# Tuning a nanobody against an SOS response-associated peptidase

The target is the SOS response-associated peptidase from Alkalibacillus.

Target sequence: MCGRFTLTVGPDMLAKRFEPDGTIAWEPSYNVAPTQDVIAVVNDGEQNRIGQMSWGLIPSWAKDESMRHNMINARLETADQKPSYKKLLAKRRCLIVADSFYEWMKIDGQKQPVRIYSPDQELFTFAGLWDRWQTEAGEKVTCTILTKEANDDMAEIHHRMPVMLRADQEQEWINFAQQDASDMKDWLYTQKDLPLTYDVVSTYVNNPKHNDPSCIDPVNL

Starting nanobody, numbered sequentially along the chain: QVQLQESGGGLVQAGGSLRLSCTASGRTSILRIVGWFRQAPGKEREFVATVYLLSGRTDYADSVKGRFTISRDNAKNTVYLQMNSLKPEDTAVYYCAAKTTITGRGEEAYDYWGQGTQVTVSS

Predicted complex (target, then binder):
């Protein structure tokens, strides 16, 4: 399950990659954790928009924030059938920007963090869903990362993997004109996986308050 | 960046055993998976076995299961293929190959290749 990732580039690199209309506020992070803000891209029918969303989905119909802790990921296998996700899969898709993610791999009975990344793309995106939650205090924009059963290669590390997009797949995922949940689910399953590799990293990353380059330093076991 | 050198090939009678070695040199820290492939005369190169360098997970072609064992010694940057109960149809050039990614299954996913070592099994 994807519960920790990195986005270590600054606003200039985000602008070069996604060409946004305005200034992007982002502080590089080596340890993005649930409930924190993430960089997301959506299409509004006229252009792409980039901005921050809070990680941990709060559906528009929710009475309070309690659901968000269980909604940091959404299972692609059933997302077109779940009330919380079906309409979002049809109409509120997003790209969540990252340059690596962490998983805790069992090695010799110990949980060892590894940082997973693509040698082909320094920046990549997770396929995500988003919603607006209205309160008397204001609007909160939240998101979730789609996950799927790990392929045989990724299964060595973890039984689930985030749905990751190659750069040439990103625009179709957020295509405003495409509004069928089952078609988008099926489309994701036909996409070629992003090539992946990993570094073993120290358990320093386990504490989400640790947010510095040491989180991604490779270690040898 | 990485060089792979096979050794241990040779001539053996059917039912015998050989142990192949593959030693990696250069920038070996980028390697994730090592495999063995083989090519018999007039045939396409085929998968034999792989080992995941970190976890030690192994996979085998059906034709060699129970007879061949792949293992690794990360301290020596060496992977071994123990071949037992050899048959004449095991006669081939055996290639060591290595990949820097964890995705992809076919030989096209392998970034580095050795020069090959001949194994000949006489009947």
């Amino acid at each position: 399950m994807c519960g920790r990732f990195t986005l270590t580039v600054g606003p200039d690199m985000l602008a070069k990659r996604f060409e946004p209309d305005g200034t992007i506020a982002w502080e590089p992070s080596y340890n993005v954790a649930p409930t924190q803000d993430v960089i997301a891209v959506v299409n509004d029918g006229e252009q792409n928009r980039i901005g921050q969303m809070s990680w941990g989905l709060i559906p528009s119909w929710a009475k309070d924030e309690s659901m968000r802790h269980n909604m940091i990921n959404a299972r692609l296998e059933t997302a077109d059938q779940k009330p919380s996700y079906k309409k979002l899969l049809a109409k509120r898709r997003c790209l969540i920007v990252a340059d690596s993610f962490y998983e805790w791999m069992k090695i010799d009975g110990q949980k060892q963090p590894v940082r997973i990344y693509s040698p082909d793309q320094e920046l990549f995106t997770f396929a995500g869903l988003w919603d607006r939650w209205q309160t008397e205090a204001g609007e909160k924009v939240t998101c979730t990362i789609l996950t799927k059963e790990a392929n045989d290669d990724m299964a060595e590390i973890h039984h689930r993997m985030p749905v990751m997009l190659r750069a040439d797949q990103e625009q179709e995922w957020i295509n405003f004109a495409q509004q069928d949940a089952s078609d988008m689910k099926d489309w994701l399953y036909t996409q070629k996986d992003l090539p992946l590799t990993y570094d073993v990293v120290s358990t320093y990353v386990n504490n989400p308050k640790h947010n510095d380059p040491s989180c991604i330093d490779p270690v040898n076991l | 960046q990485v060089q792979l050198q096979e050794s241990g090939g040779g001539l053996v009678q059917a039912g015998g055993s050989l142990r192949l070695s593959c030693t990696a040199s250069g920038r070996t820290s980028i390697l994730r998976i090592v495999g063995w492939f083989r090519q018999a005369p007039g045939k396409e190169r085929e998968f034999v076995a792989t080992v995941y360098l970190l976890s030690g997970r192994t996979d085998y072609a059906d034709s060699v299961k129970g007879r061949f064992t792949i293992s690794r010694d990360n301290a020596k940057n060496t992977v071994y293929l123990q071949m037992n109960s050899l048959k004449p149809e095991d006669t081939a050039v055996y290639y060591c190959a290595a990949k820097t990614t964890i995705t992809g299954r076919g030989e096209e996913a392998y970034d580095y290749w050795g020069q090959g070592t001949q194994v000949t099994v006489s009947s």

All structures and shifts in binding described here are predictions, not measurements.

## S55R

In the binder's CDR2, Ser55 rests against the target's Glu156 and hydrogen-bonds to it. What does arginine do here?

It is predicted to boost binding, and this mutant becomes the incumbent. Arg55 forms a salt bridge with target Glu156, hydrogen-bonds to the backbones of Lys106 and Glu156, and lies against Met105 and Ile107. Its charge and reach probably both help.

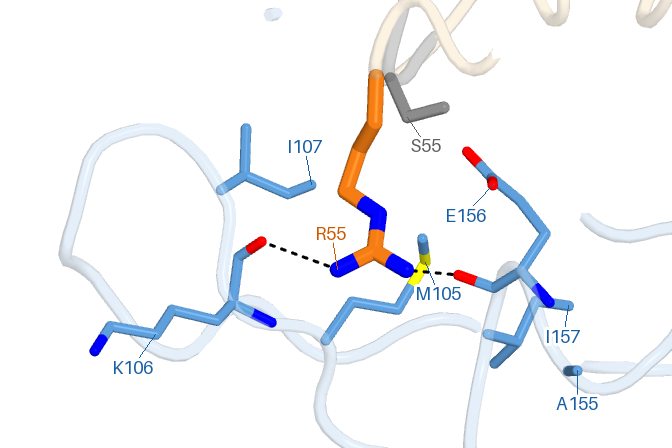
S55R near target Met105, Lys106 and Glu156, with the old side chain gray, the new one orange and target residues blue. The close-ups each come from a single predicted structure, whose polar contacts are dashed; the text follows the consensus of the predictions, so the two can differ.

## R55W and I102H

Binder Arg55 pairs with target Glu156, while Ile102 in CDR3 touches target Leu196 and Tyr198 and bonds backbone to backbone with Leu196. Can aromatic rings replace both?

Predicted binding is greatly reduced, and no reliable pose emerges. Removing a charge pair and putting a polar ring on a hydrophobic patch are both plausible causes.

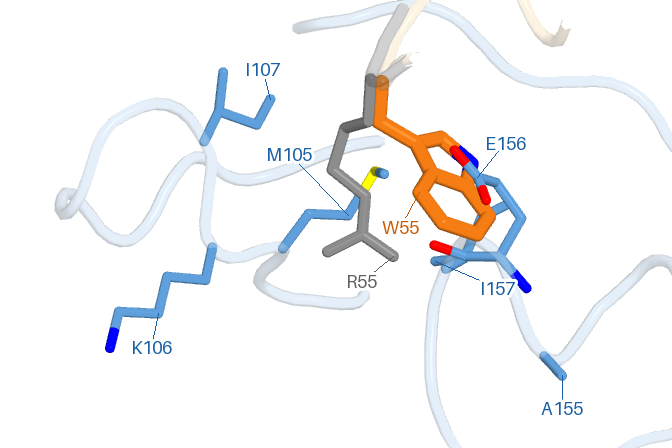
R55W laid onto the earlier design's pose, near target Met105, Ile107 and Glu156.

## T103D and G104N

Binder Thr103 meets target Pro195 and hydrogen-bonds to the Leu196 backbone; the backbone of binder Gly104 bonds to target Asp153. How do aspartate and asparagine fare?

The mutant ranks far lower and cannot be placed with confidence. The new aspartate may repel target Asp153, or the loop may need glycine's flexibility.

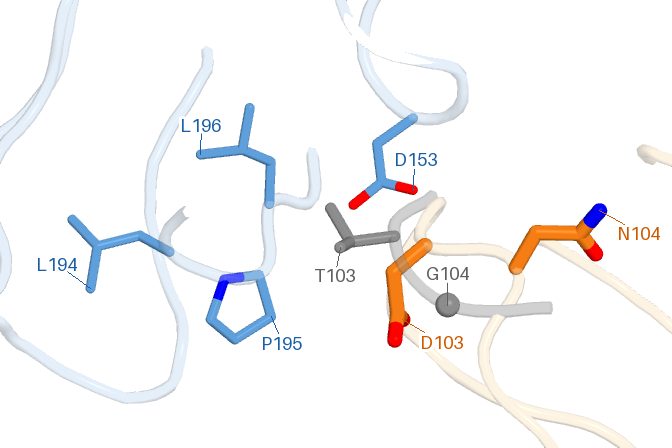
T103D and G104N beside target Asp153, Pro195 and Leu196.

## R32Y and L54I

Arg32 in CDR1 forms a salt bridge with target Asp199, lies on Tyr198 and bonds to its backbone. Binder Leu54 nestles among target Met105, Ile107, Tyr198 and Val200. What follows from changing both?

The pair is predicted to be very damaging, and the binding geometry is uncertain. Tyrosine cannot keep the salt bridge, and isoleucine's earlier branch may fit poorly.

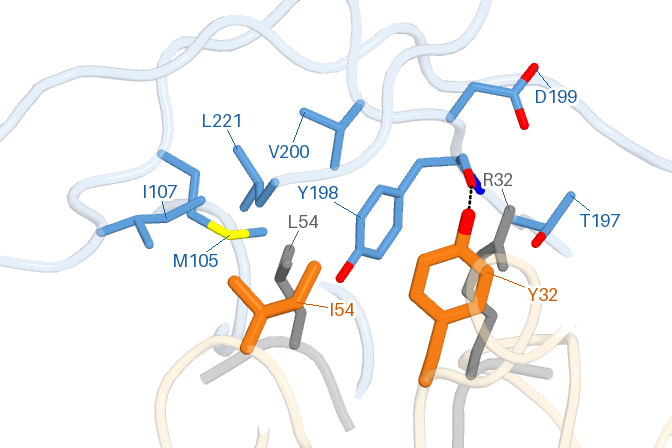
R32Y and L54I with target Met105, Ile107, Tyr198 and Asp199.

## L54Q and R57K

Binder Leu54 occupies that hydrophobic patch, while Arg57, also in CDR2, touches target Glu156 and hydrogen-bonds to the Asp152 backbone. Do glutamine and lysine suit these sites?

Together they are predicted to weaken binding sharply, leaving no trustworthy pose. A polar amide among hydrophobic side chains is a likely cost, though lysine may contribute.

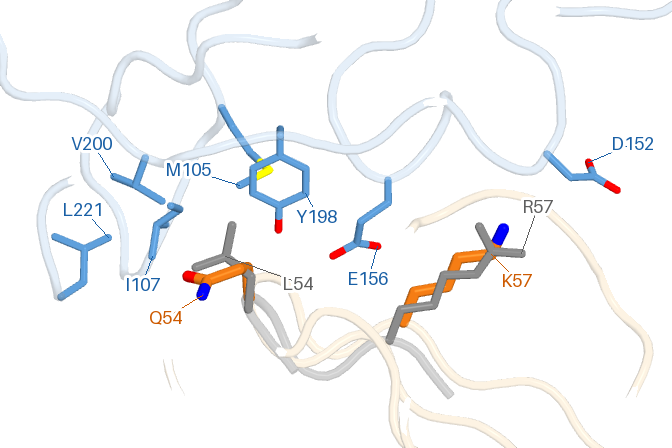
L54Q and R57K with target Met105, Asp152, Glu156 and Tyr198.

## Y52S and T101I

Tyr52 in CDR2 leans on target Glu156, and Thr101 in CDR3 on target Pro119. What if the first shrinks and the second loses its hydroxyl?

Predicted binding is greatly improved, and both changes join the incumbent. Ser52 hydrogen-bonds to Glu156, and Ile101 keeps the Pro119 contact. Binder Leu54 trades target Ile107 and Val200 for Glu156 and Ile157, while binder Arg55 swaps its Glu156 salt bridge for a bond from its own backbone. Serine may let CDR2 settle, and isoleucine may better suit the nonpolar proline, but their effects cannot be separated.

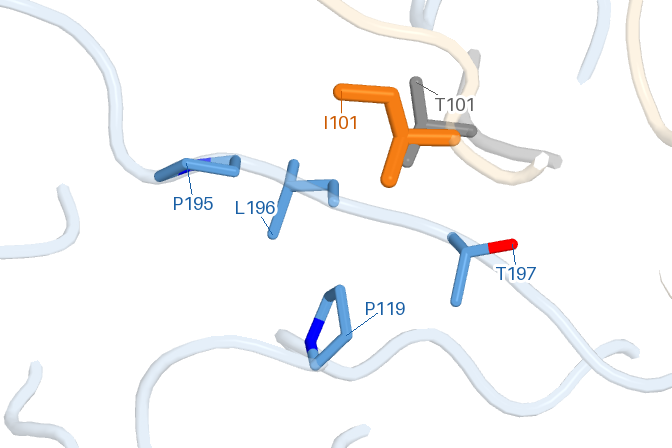
T101I beside target Pro119, Pro195 and Leu196.

## S29D and I33V

Neither Ser29 nor Ile33, both in CDR1, keeps a lasting contact with the target. Does changing them matter?

The mutant ranks higher and becomes the incumbent. The new residues have no consistent target contact either, but the binder's Arg57 backbone now bonds to target Glu156, and binder Ile101 reaches target Leu196. The effect may be indirect, through loop positioning; the contacts do not show how.

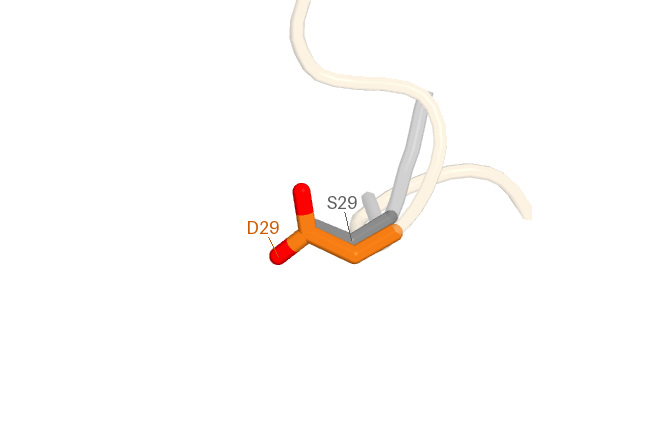
S29D, with no target residue close enough to draw.

## R55W and G56L

Binder Arg55 touches target Met105 and Glu156 and bonds to the Lys106 and Glu156 backbones. Its own backbone and that of neighbouring Gly56 also bond to Glu156. What does hydrophobic bulk do here?

It is predicted to diminish binding greatly. Trp55 lies against target Met105, Ile157 and Tyr198, but Leu56 finds no stable partner, and binder positions 55 to 57 lose their hydrogen bonds to the target. The new packing apparently cannot repay that loss.

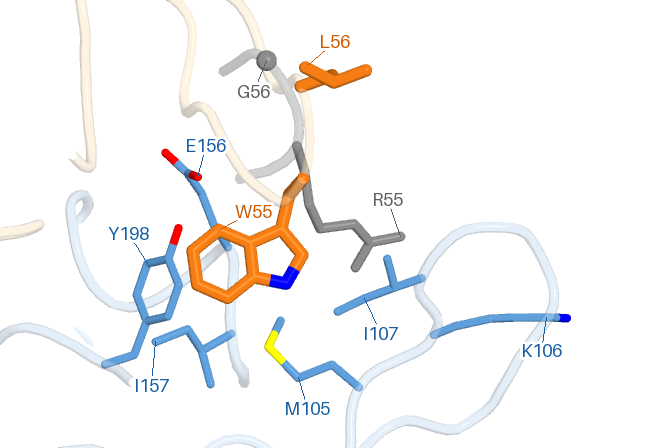
R55W and G56L near target Met105, Glu156, Ile157 and Tyr198.

## I102L

Binder Ile102 sits against target Asp153, Leu196 and Tyr198. How does its isomer compare?

Leucine is predicted to be highly damaging. It keeps the Asp153 and Tyr198 contacts and the backbone bond to Leu196, but no longer packs against Leu196. Neither does binder Ile101, and the Arg57 backbone releases target Glu156. Shape seems to matter here beyond hydrophobicity.

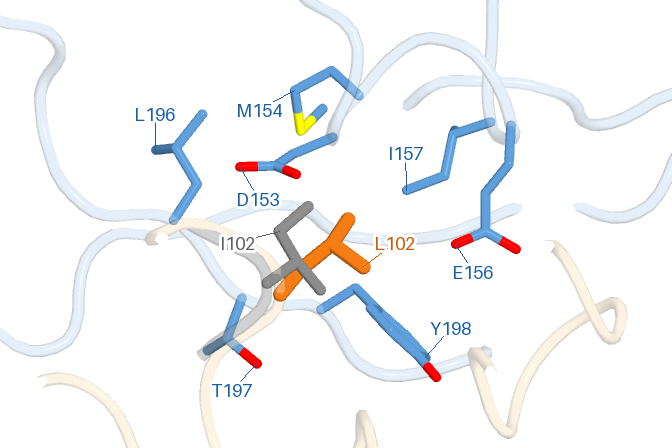
I102L among target Asp153, Leu196 and Tyr198.

## R32I

Binder Arg32 still engages target Tyr198 and Asp199. Can a hydrophobic side chain serve instead?

Predicted binding is sharply reduced, with no dependable pose. This change isolates position 32, where the likely cost is that isoleucine offers neither a charge nor a side-chain hydrogen bond.

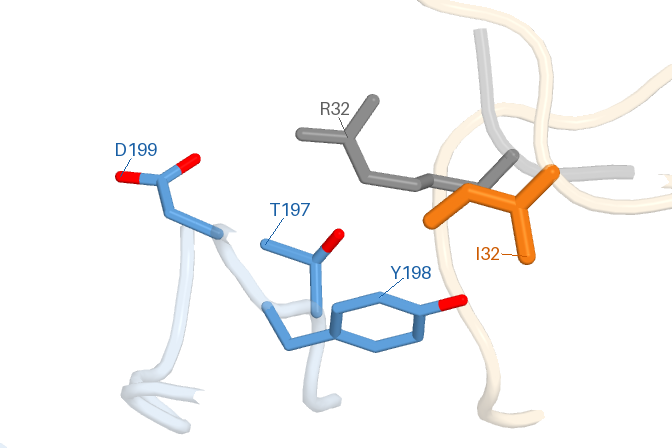
R32I beside target Thr197, Tyr198 and Asp199.

## R32F and S52K

Binder Arg32 pairs with target Asp199, and binder Ser52 bonds to target Glu156. What if position 32 turns aromatic while position 52 gains a positive charge?

The mutant ranks much lower, and its placement is unresolved. Losing Arg32 could be enough to explain this, so lysine's own effect remains unknown.

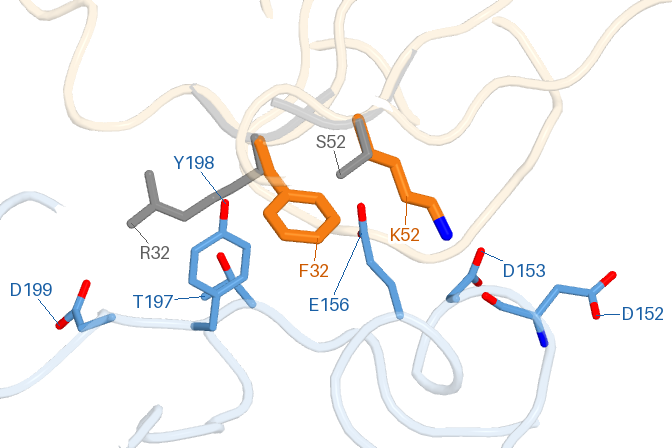
R32F and S52K laid onto the earlier design's pose, near target Glu156, Tyr198 and Asp199.

## R57N and T100K

Binder Arg57 touches target Asp152 and bonds through its backbone to Glu156. Thr100 in CDR3 uses its backbone to bond to target Thr197. How do asparagine and lysine perform?

They are predicted to weaken binding greatly. Lys100 preserves the Thr197 bond, but Asn57 only rests against Glu156. Binder Leu54 also loses target Ile157, and binder Ile102 loses target Asp153. Both loops seem disturbed, though either change could be responsible.

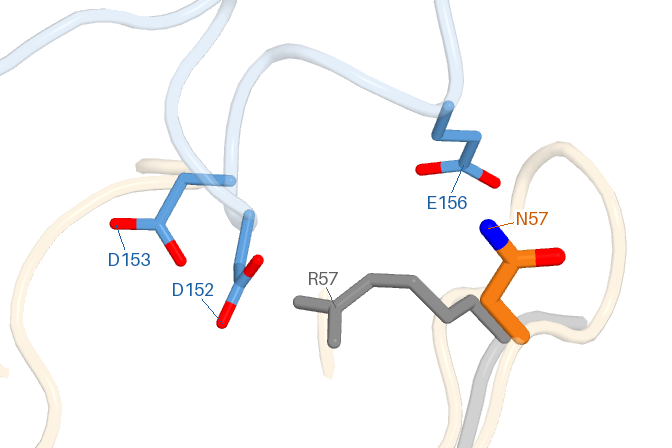
R57N near target Asp152, Asp153 and Glu156.

## R57K and T103S

Binder Arg57 spans target Asp152 and Glu156, while binder Thr103 lies against target Asp153, Pro195 and Leu196. What comes of conservative changes at both?

Predicted binding is reduced. Lys57 bonds to the Asp152 backbone and touches Glu156, but loses the backbone bond to it. Ser103 hydrogen-bonds to Asp153 and the Leu196 backbone, yet packs only against Pro195, and binder Ile101 also loses Leu196. The added hydrogen bonds may not make up for thinner packing.

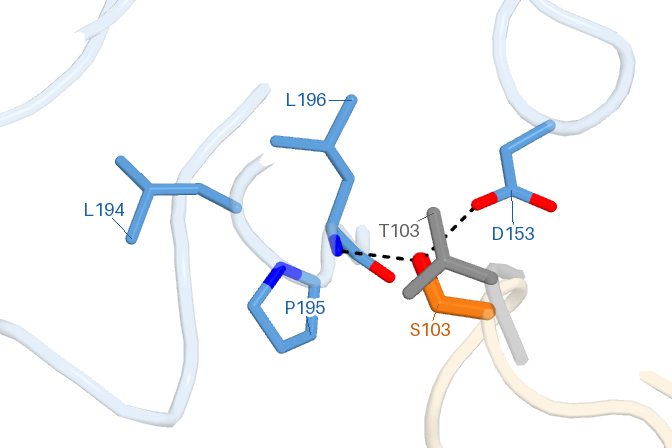
T103S beside target Asp153, Pro195 and Leu196.

## R55S and T103S

Binder Arg55 reaches target Met105, Lys106 and Glu156, and binder Thr103 covers target Asp153, Pro195 and Leu196. What happens with serine at each?

The pair is predicted to diminish binding steeply. Ser55 only touches Glu156, while Ser103 again bonds to Asp153 and gives up packing against Leu196. Binder Leu54 loses target Met105 and Ile157, and the Arg57 backbone bond disappears. Undoing S55R probably accounts for part of the drop.

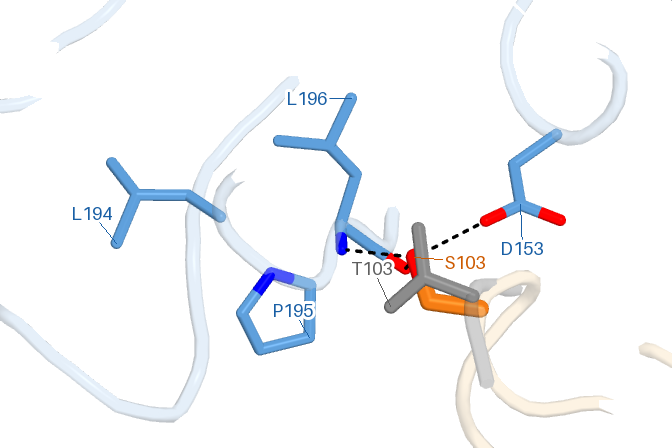
T103S with target Asp153, Leu194, Pro195 and Leu196.

## R32K and R57I

Binder Arg32 holds target Tyr198 and Asp199, and binder Arg57 contacts target Asp152 and Glu156. How do lysine and isoleucine compare with these arginines?

The mutant ranks lower. Lys32 keeps the Tyr198 contacts but not the salt bridge, and Ile57 simply leans on Glu156. Among other shifts, binder Lys99 gains a salt bridge to target Asp153, while binder Ile101 leaves target Pro119. Lysine may be a partial substitute at position 32, though its effect is not isolated.

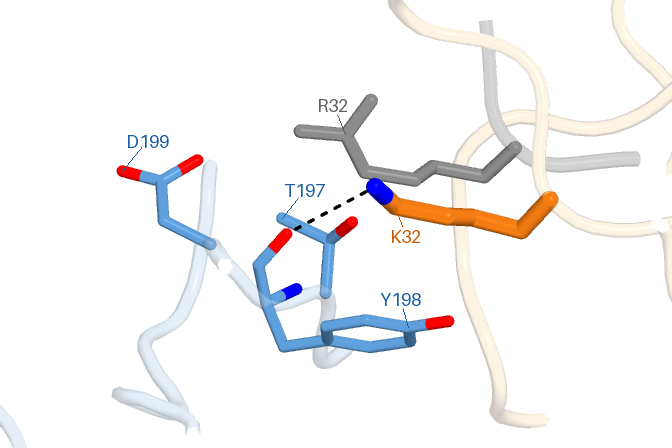
R32K near target Thr197, Tyr198 and Asp199.

## I101Y

Binder Ile101 touches target Pro119 and Leu196. What does a larger, aromatic residue bring?

It is predicted to weaken binding substantially. Tyr101 keeps Pro119, adds target Pro195 and hydrogen-bonds to Asp120, but loses Leu196. The binder's Arg57 backbone also releases target Glu156, so the ring may shift how the whole nanobody sits.

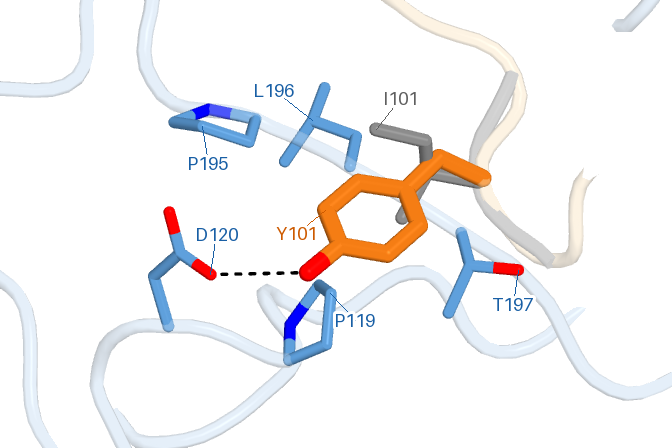
I101Y among target Pro119, Asp120, Pro195 and Leu196.

## S29D, I33V, Y52S, S55R and T101I together

The best design carries these changes, ranks far higher than the start and has a confidently predicted interface.

Final sequence: QVQLQESGGGLVQAGGSLRLSCTASGRTDILRVVGWFRQAPGKEREFVATVSLLRGRTDYADSVKGRFTISRDNAKNTVYLQMNSLKPEDTAVYYCAAKTIITGRGEEAYDYWGQGTQVTVSS

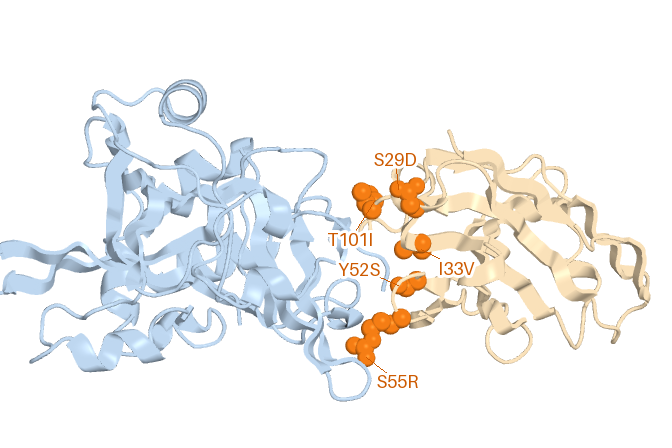
The final complex, with the target pale blue, the binder pale orange and side chains that differ from the start as orange spheres.

## What this target wants from a binder

In CDR1, the predictions favor arginine at position 32, facing target Tyr198 and Asp199. Binder Asp29 and Val33 are favored as a pair, apparently indirectly.

In CDR2, they favor a small, polar Ser52 (introduced together with Ile101), a hydrophobic Leu54 against target Met105, Ile157 and Tyr198, and a long hydrogen-bond donor in Arg55. The backbones of binder Arg55, Gly56 and Arg57 all bond to target Glu156, and losing the Arg57 bond repeatedly accompanies a lower rank.

In CDR3, they favor the beta-branched Ile101, Ile102 and Thr103 around target Leu196, with the binder's Thr100 backbone bonded to target Thr197.

The predictions argue against removing the charge at binder position 32, putting bulky hydrophobic residues at 55 and 56, and trading packing against target Leu196 for extra hydrogen bonds.